Let's begin with an 84-residue minibinder and the way it sits on its target, a serine aminopeptidase S33 domain-containing protein from Dinophyceae. All structures and binding outcomes here are computer predictions, not measurements.

The target, possibly one domain of the protein: MKVFLGGISLGGGLAACLCVQRPTFFEGVVLVAPMLFVSDEIKPPVFVQKLFRWIVAPLLPRWPIAPVKDMEDFDFRVPSHGHRFCAKNPLSMQGLKARLGSACSLGFTFPDWMEGHLRSVRTPLLILHGDADKVTDPALSKRLHQEAPASDKTLKIYEGAFHCELMSCLPGLGQILGEDWLPEQAETTQRCLGDIAEWLAARA

The starting binder: GYRFRPLPPDAEAEALARAARRVHEAVRRSPLLRTQLRNLREDGLPPVAVPALFVRDAETGEIGVHASVAERPRPLSLERLRRA

Predicted complex (target, then binder):
Amino acid sequence: MKVFLGGISLGGGLAACLCVQRPTFFEGVVLVAPMLFVSDEIKPPVFVQKLFRWIVAPLLPRWPIAPVKDMEDFDFRVPSHGHRFCAKNPLSMQGLKARLGSACSLGFTFPDWMEGHLRSVRTPLLILHGDADKVTDPALSKRLHQEAPASDKTLKIYEGAFHCELMSCLPGLGQILGEDWLPEQAETTQRCLGDIAEWLAARA
Amino acid sequence: GYRFRPLPPDAEAEALARAARRVHEAVRRSPLLRTQLRNLREDGLPPVAVPALFVRDAETGEIGVHASVAERPRPLSLERLRRA
């Protein structure tokens, strides 16, 4: 039995980091809508990022003011699904605030590190991303595929797919929305899972 | 179509547990990853999906997924995933 590393969204970014730090540990890695960077629609201006990173966060690292992102309507193909998902999810993160140091680490330090190490990914690589994803930028998955020196690398772009259609590769996400989860959302997820299964089969 | 399935509790669970310990050791030896996972826990955020293990059953072709817990590698069933 062969076991492959994988990750979805934030877990995808962390899995890529593991592959940089342990280039021969894993037979292959599957990245599903990986969080390498977040979309610019979410980020503050660069000057504000530098102010927080270099001045405010070092002085006030425990100040709990950073809003925690939960599922948003733009995470989904259907505009109302974000708030419906959060209303039905007993683990909803709405209203939580993160410490400023933690937010800077996750939002700036880790993404900067990962961007500087794309050329260190040598593990056999499958990257899957929706081109309508507004949470994790598909352009950065394209950059990872382009820059990674792995001899075995595959990129799959799903036309019109949103972040949470690929996130549904984890069980339970579509189940929370129930009948609100549309057939074409489910079809996209099934196509993604099929592509993963074929990629794994070719290497088993 | 393809779907996730629970992994068997016996031989595949042991191999998966060994692989999950390998992921945990790699995370433990990475200050960057340790810091990210600690910060998420201490801020009271739900566990985000950490690196997962994908397993393809050679007989059925189905994909099993083991979502590793950030600080403690554990064998995972679909039942535990639904509860998280």

The binder's second strand pairs with the backbone of target F4 and G6. Its first helix lies across target M1, V3, F25 and F26. Its second helix runs from a hydrophobic patch around target L14 and F110 to a polar one at target S102 and R99. Every replacement we discuss is in the binder.

## Candidate 1: V50I+L53H

Both positions lie in the second strand, where V50 grazes target G11 and L53 rests against target V3. The pair underperforms in silico, and we keep the starting design. No reliable pose emerges. Polar histidine may suit the valine contact poorly, though isoleucine could share the blame.

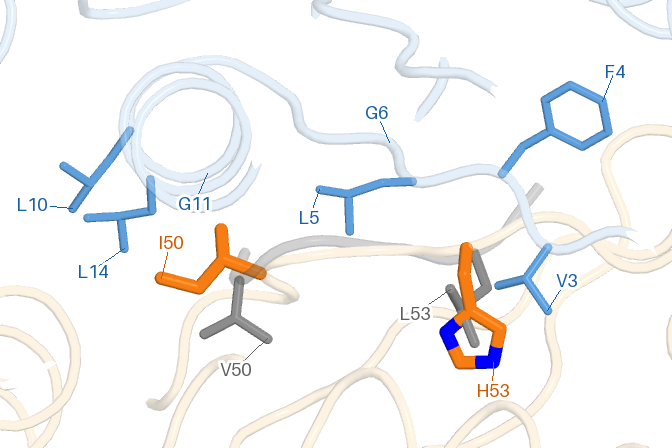
V50I+L53H near target V3 and G11, with old side chains gray, new ones orange and target residues blue. Dashes in these pictures mark polar contacts in a single prediction; the text goes by what most predictions agree on, which may be fewer bonds.

## Candidate 2: E12D+L33Q

E12, in the first helix, has no steady partner, while L33, in the second, nestles among target L14, C17 and L18. The predicted effect is negative, and the binder's placement becomes uncertain. The likelier cause is glutamine, whose amide would find few hydrogen-bond partners among those greasy side chains.

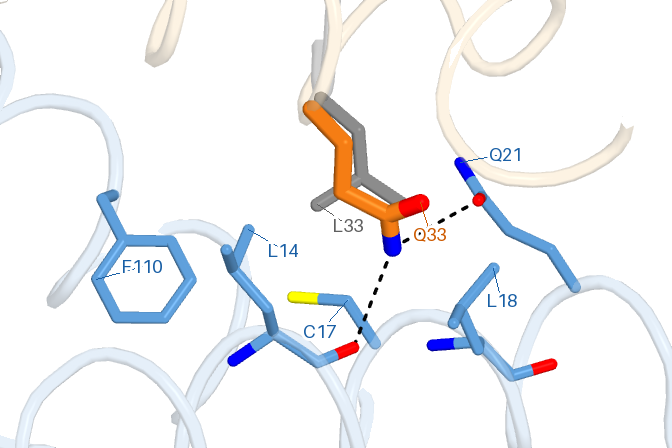
L33Q beside target L14, C17 and L18.

## Candidate 3: L16M+A49Q

First-helix L16 brushes target M1, and loop residue A49 makes a backbone hydrogen bond to target G11. The pair is predicted to be harmless but brings no gain, so we leave it behind. Both contacts persist, and binder L81 picks up target P90. A bond between backbones can plausibly survive a change of side chain.

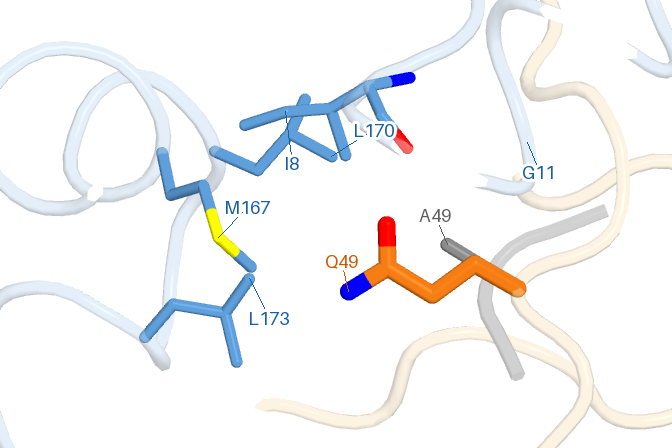
A49Q near target I8 and G11.

## Candidate 4: L32F+G44S

L32, in the second helix, leans on target F110 and W113, while loop residue G44 just reaches target L96. This candidate is inferior by the score and has no dependable pose. Phenylalanine may crowd the aromatic patch, or the loop may need glycine's flexibility.

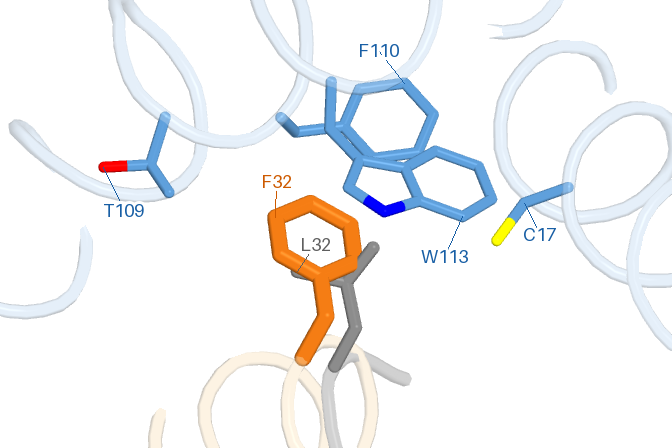
L32F beside target F110 and W113.

## Candidate 5: E42K+L53D

Second-helix E42 forms a salt bridge with target R99, and strand residue L53 contacts target V3. Together the replacements are predicted to be harmful. Without a trustworthy structure we have two suspects: lysine brings a positive charge toward arginine, and aspartate puts a charge on a hydrophobic contact.

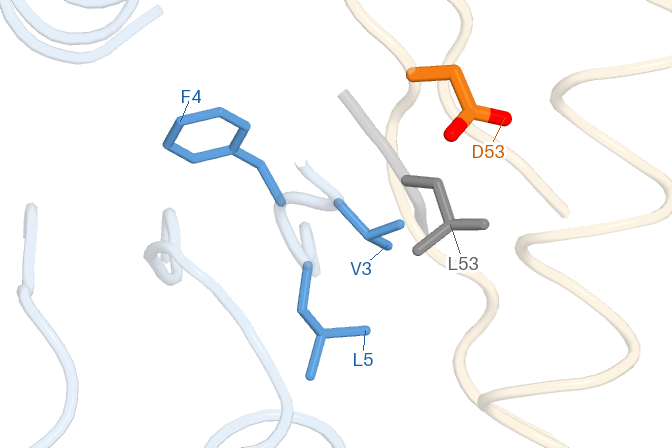
L53D alongside target V3, F4 and L5.

## Candidate 6: P46I+F54H

Loop residue P46 touches target M93. F54, in the second strand, pairs with the backbone of target F4 and covers target G6, V30 and L200. The candidate underperforms in silico, with no clear placement. Histidine may be too polar for that surface, and losing proline may loosen the loop.

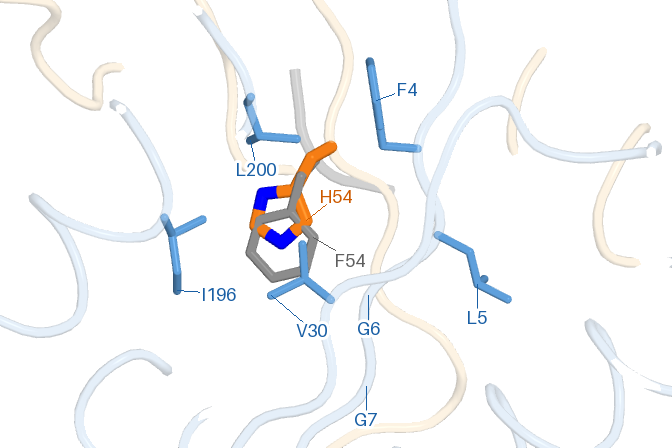
F54H among target F4, G6, V30 and L200.

## Candidate 7: V50L+P51F

These are neighbours in the second strand: V50 skims target G11, and P51 sits against target L14 and A15. The predicted effect is strongly positive, and this becomes the running best.

Notice that the pose shifts. L50 now meets target L5 and A15, while F51 lies along target G6, G7 and I8 and makes a backbone hydrogen bond to that G6. The backbone bonds from binder A49, A52 and F54 are lost, but the first helix gains contacts with target V3, L5 and F25. Larger hydrophobic side chains probably fill this surface better, and removing proline frees a backbone NH for strand pairing. We cannot credit either replacement alone.

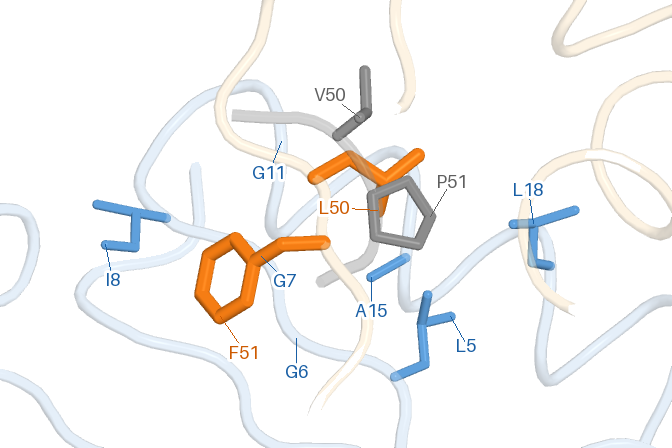
V50L+P51F near target L5, G6, I8 and A15, with the old binder laid onto the new pose.

## Candidate 8: V27T+F54Y

In our new running best, first-helix V27 lightly touches target L18, and F54 rests on target M1. Each replacement introduces a hydroxyl, and the result is far inferior by the score. Both local contacts remain, yet binder D43 loses a hydrogen bond to the backbone of target R99, and binder L45 leaves target L96. The local contacts do not explain so large a drop.

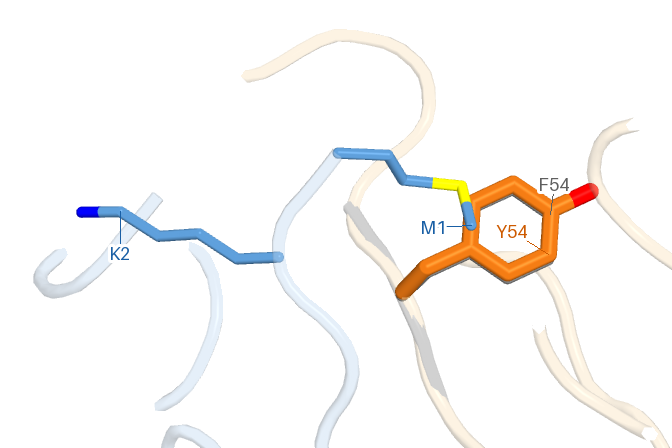
F54Y beside target M1 and K2.

## Candidate 9: R22E+V23A

In the first helix, binder R22 lies against target V3 and F25 and hydrogen-bonds to the latter's backbone. V23 contacts target L5 and F26. This pair is predicted to be very harmful, leaving no convincing pose. Glutamate cannot donate arginine's hydrogen bond and alanine covers less surface, so the helix may lose its footing.

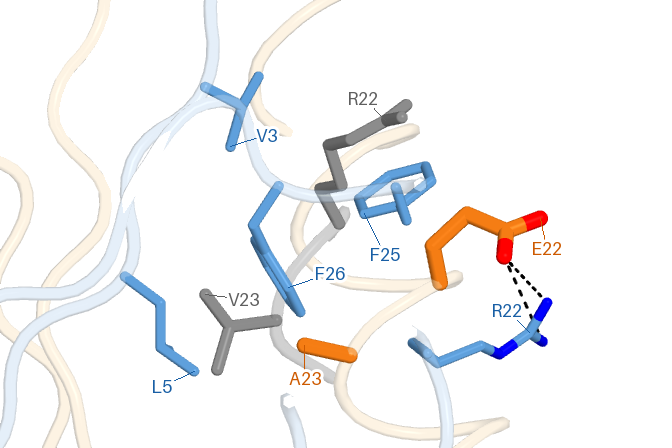
R22E+V23A near target V3, L5, F25 and F26.

## Candidate 10: E12S+R82E

Neither E12 in the first helix nor R82 in the fourth strand has a lasting contact with the target. The candidate outperforms the running best in silico, and we carry both replacements forward.

The new residues make no steady contact either, but the pose moves again. Binder A49 gains target L10 and binder F51 gains target L5 and G11, while the first helix gives up the contacts it acquired in candidate 7. The benefit is presumably indirect, since nothing at the replaced positions explains it.

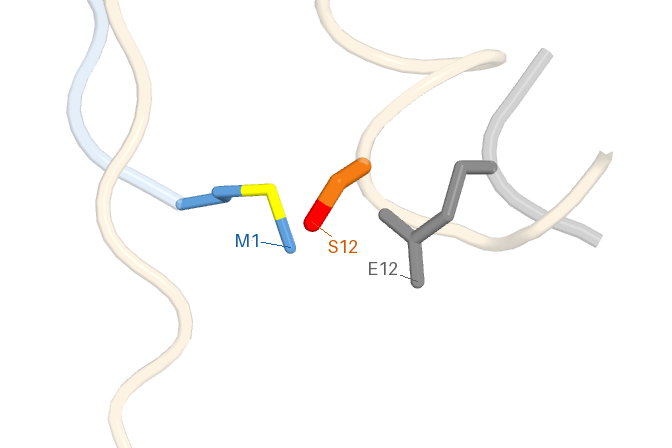
E12S and target M1, with the old binder laid onto the new pose.

## Candidate 11: S30E+L81Y

S30, in the loop between the helices, hydrogen-bonds to target Q21, and fourth-strand L81 grazes target L193. Here the predicted effect is negative. E30 rests against target Q21 and forms a salt bridge with target R22, while Y81 finds no steady partner. Binder L50 gains target G11, but binder L37, A49 and F51 each lose a contact. The new salt bridge apparently does not repay what is lost.

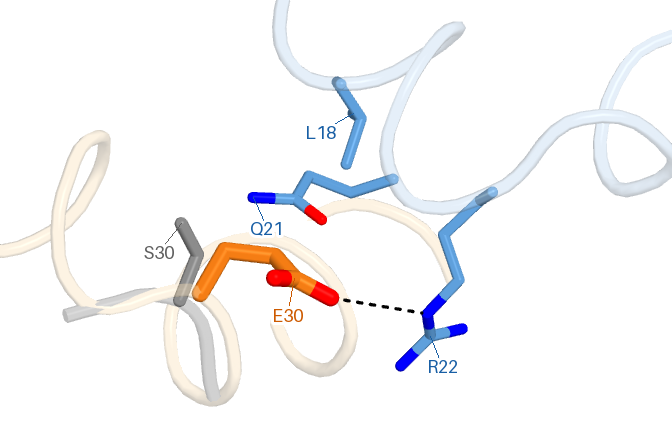
S30E beside target Q21 and R22.

## Candidate 12: Q36D+P47Y

Second-helix Q36 hydrogen-bonds to target S105 and lies against target F110, while loop residue P47 brushes target L91. The pair underperforms badly in silico, and its pose is unresolved. Aspartate may be too short for the serine and too polar for the aromatic ring, though losing proline could also matter.

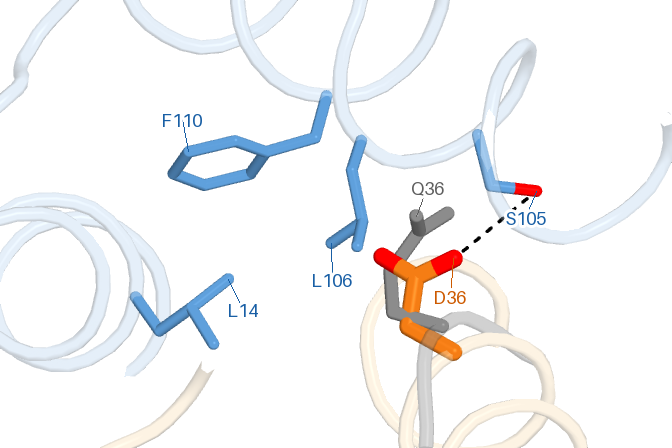
Q36D near target S105 and F110.

## Candidate 13: E42K+P46K

E42 holds its salt bridge to target R99, and P46 now sits on target L91 and M93. By the score, the two lysines are far inferior. K42 has only a hydrogen bond from its backbone to target R99, K46 scarcely reaches target M93, and binder L37, F51 and L53 lose contacts. Charge reversal and poorer loop packing may both contribute.

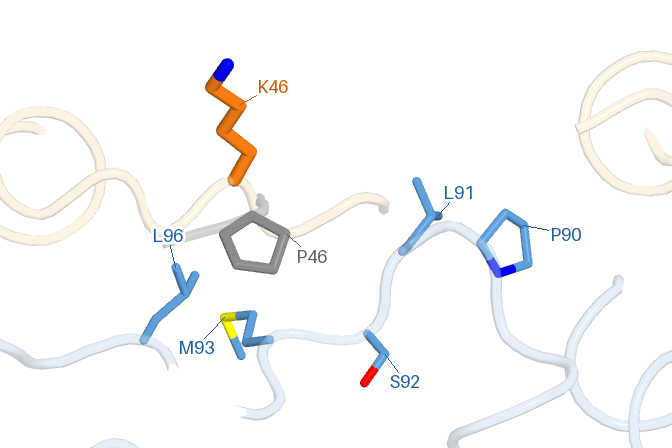
P46K beside target L91 and M93.

## Candidate 14: D43E+E79D

Second-helix D43 touches target A98, forms a salt bridge with target R99 and hydrogen-bonds to target S102. Fourth-strand E79 rests on target P171. The predicted effect is neutral, and the running best stands. Those contacts all survive, and E43 adds a hydrogen bond to the backbone of target R99. With the charge preserved, both sites seem to accept either length.

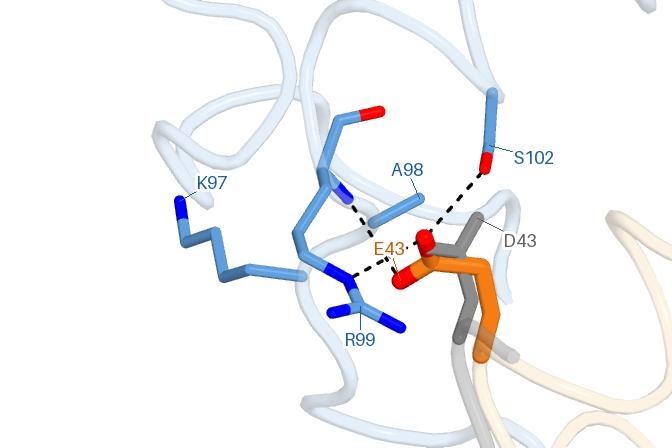
D43E among target A98, R99 and S102.

## Candidate 15: L32E+N39E

Along the second helix, L32 meets target C17, F110 and W113, and N39 touches target S102. These glutamates are predicted to be very harmful, and no credible complex results. Burying a charge against the aromatic patch is the likelier problem, although N39E is not tested separately.

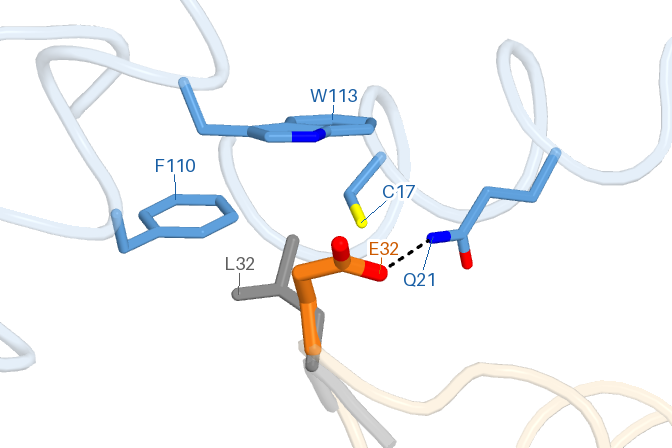
L32E near target C17, F110 and W113.

## Candidate 16: E42N+F51H

E42 pairs with the charge of target R99, while F51 spans target L5, G11, L14 and A15. In silico, the candidate underperforms. N42 hardly contacts the arginine, and H51 trades the hydrophobic packing for a hydrogen bond to the backbone of target G11. New contacts from binder F4, A26 and V48 apparently cannot make up for the lost salt bridge and packing.

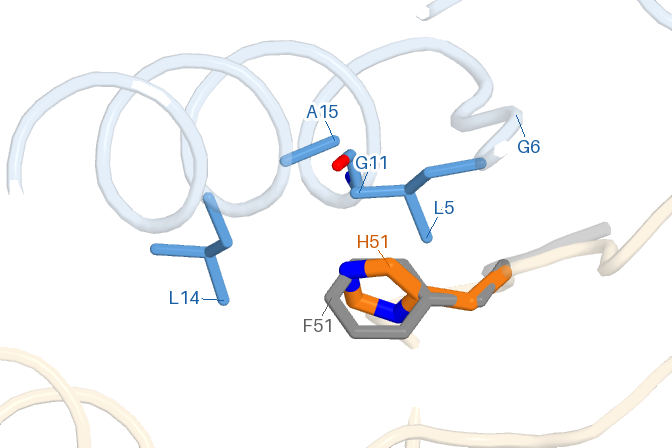
F51H among target L5, G11, L14 and A15.

## What this target wants

Our overall best is candidate 10, carrying E12S+V50L+P51F+R82E. It is far superior to the start by the score, and its interface is predicted with confidence.

Its sequence: GYRFRPLPPDASAEALARAARRVHEAVRRSPLLRTQLRNLREDGLPPVALFALFVRDAETGEIGVHASVAERPRPLSLERLERA

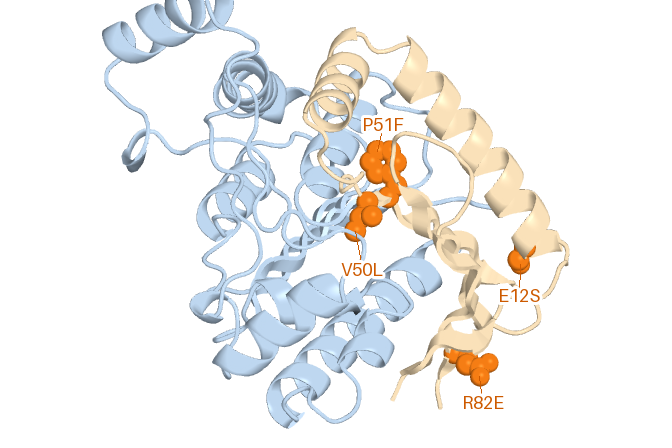
The whole final complex, with the target pale blue, the binder pale orange and the side chains of E12S+V50L+P51F+R82E as orange spheres.

So what do we take away? The predictions favor a binder strand that pairs with target F4, G6 and I8 and carries large hydrophobic side chains: L50 and F51, which together bring the largest gain, along with L53 and F54.

On the second helix, they favor leucines at 32 and 33 for the patch around target L14, F110 and W113, glutamine at 36 for target S105, and acids at 42 and 43 facing target R99, with either acid tolerated at 43. Binder R22 and V23 cover target F25 and F26, S30 bonds to target Q21, and P46 rests on target L91 and M93.

Because replacements come in pairs, advice on any one position is an inference. Still, the predictions argue against polar or charged side chains at the hydrophobic contacts, against giving up the acid at binder position 42, and against buying a new polar bond at the cost of existing packing.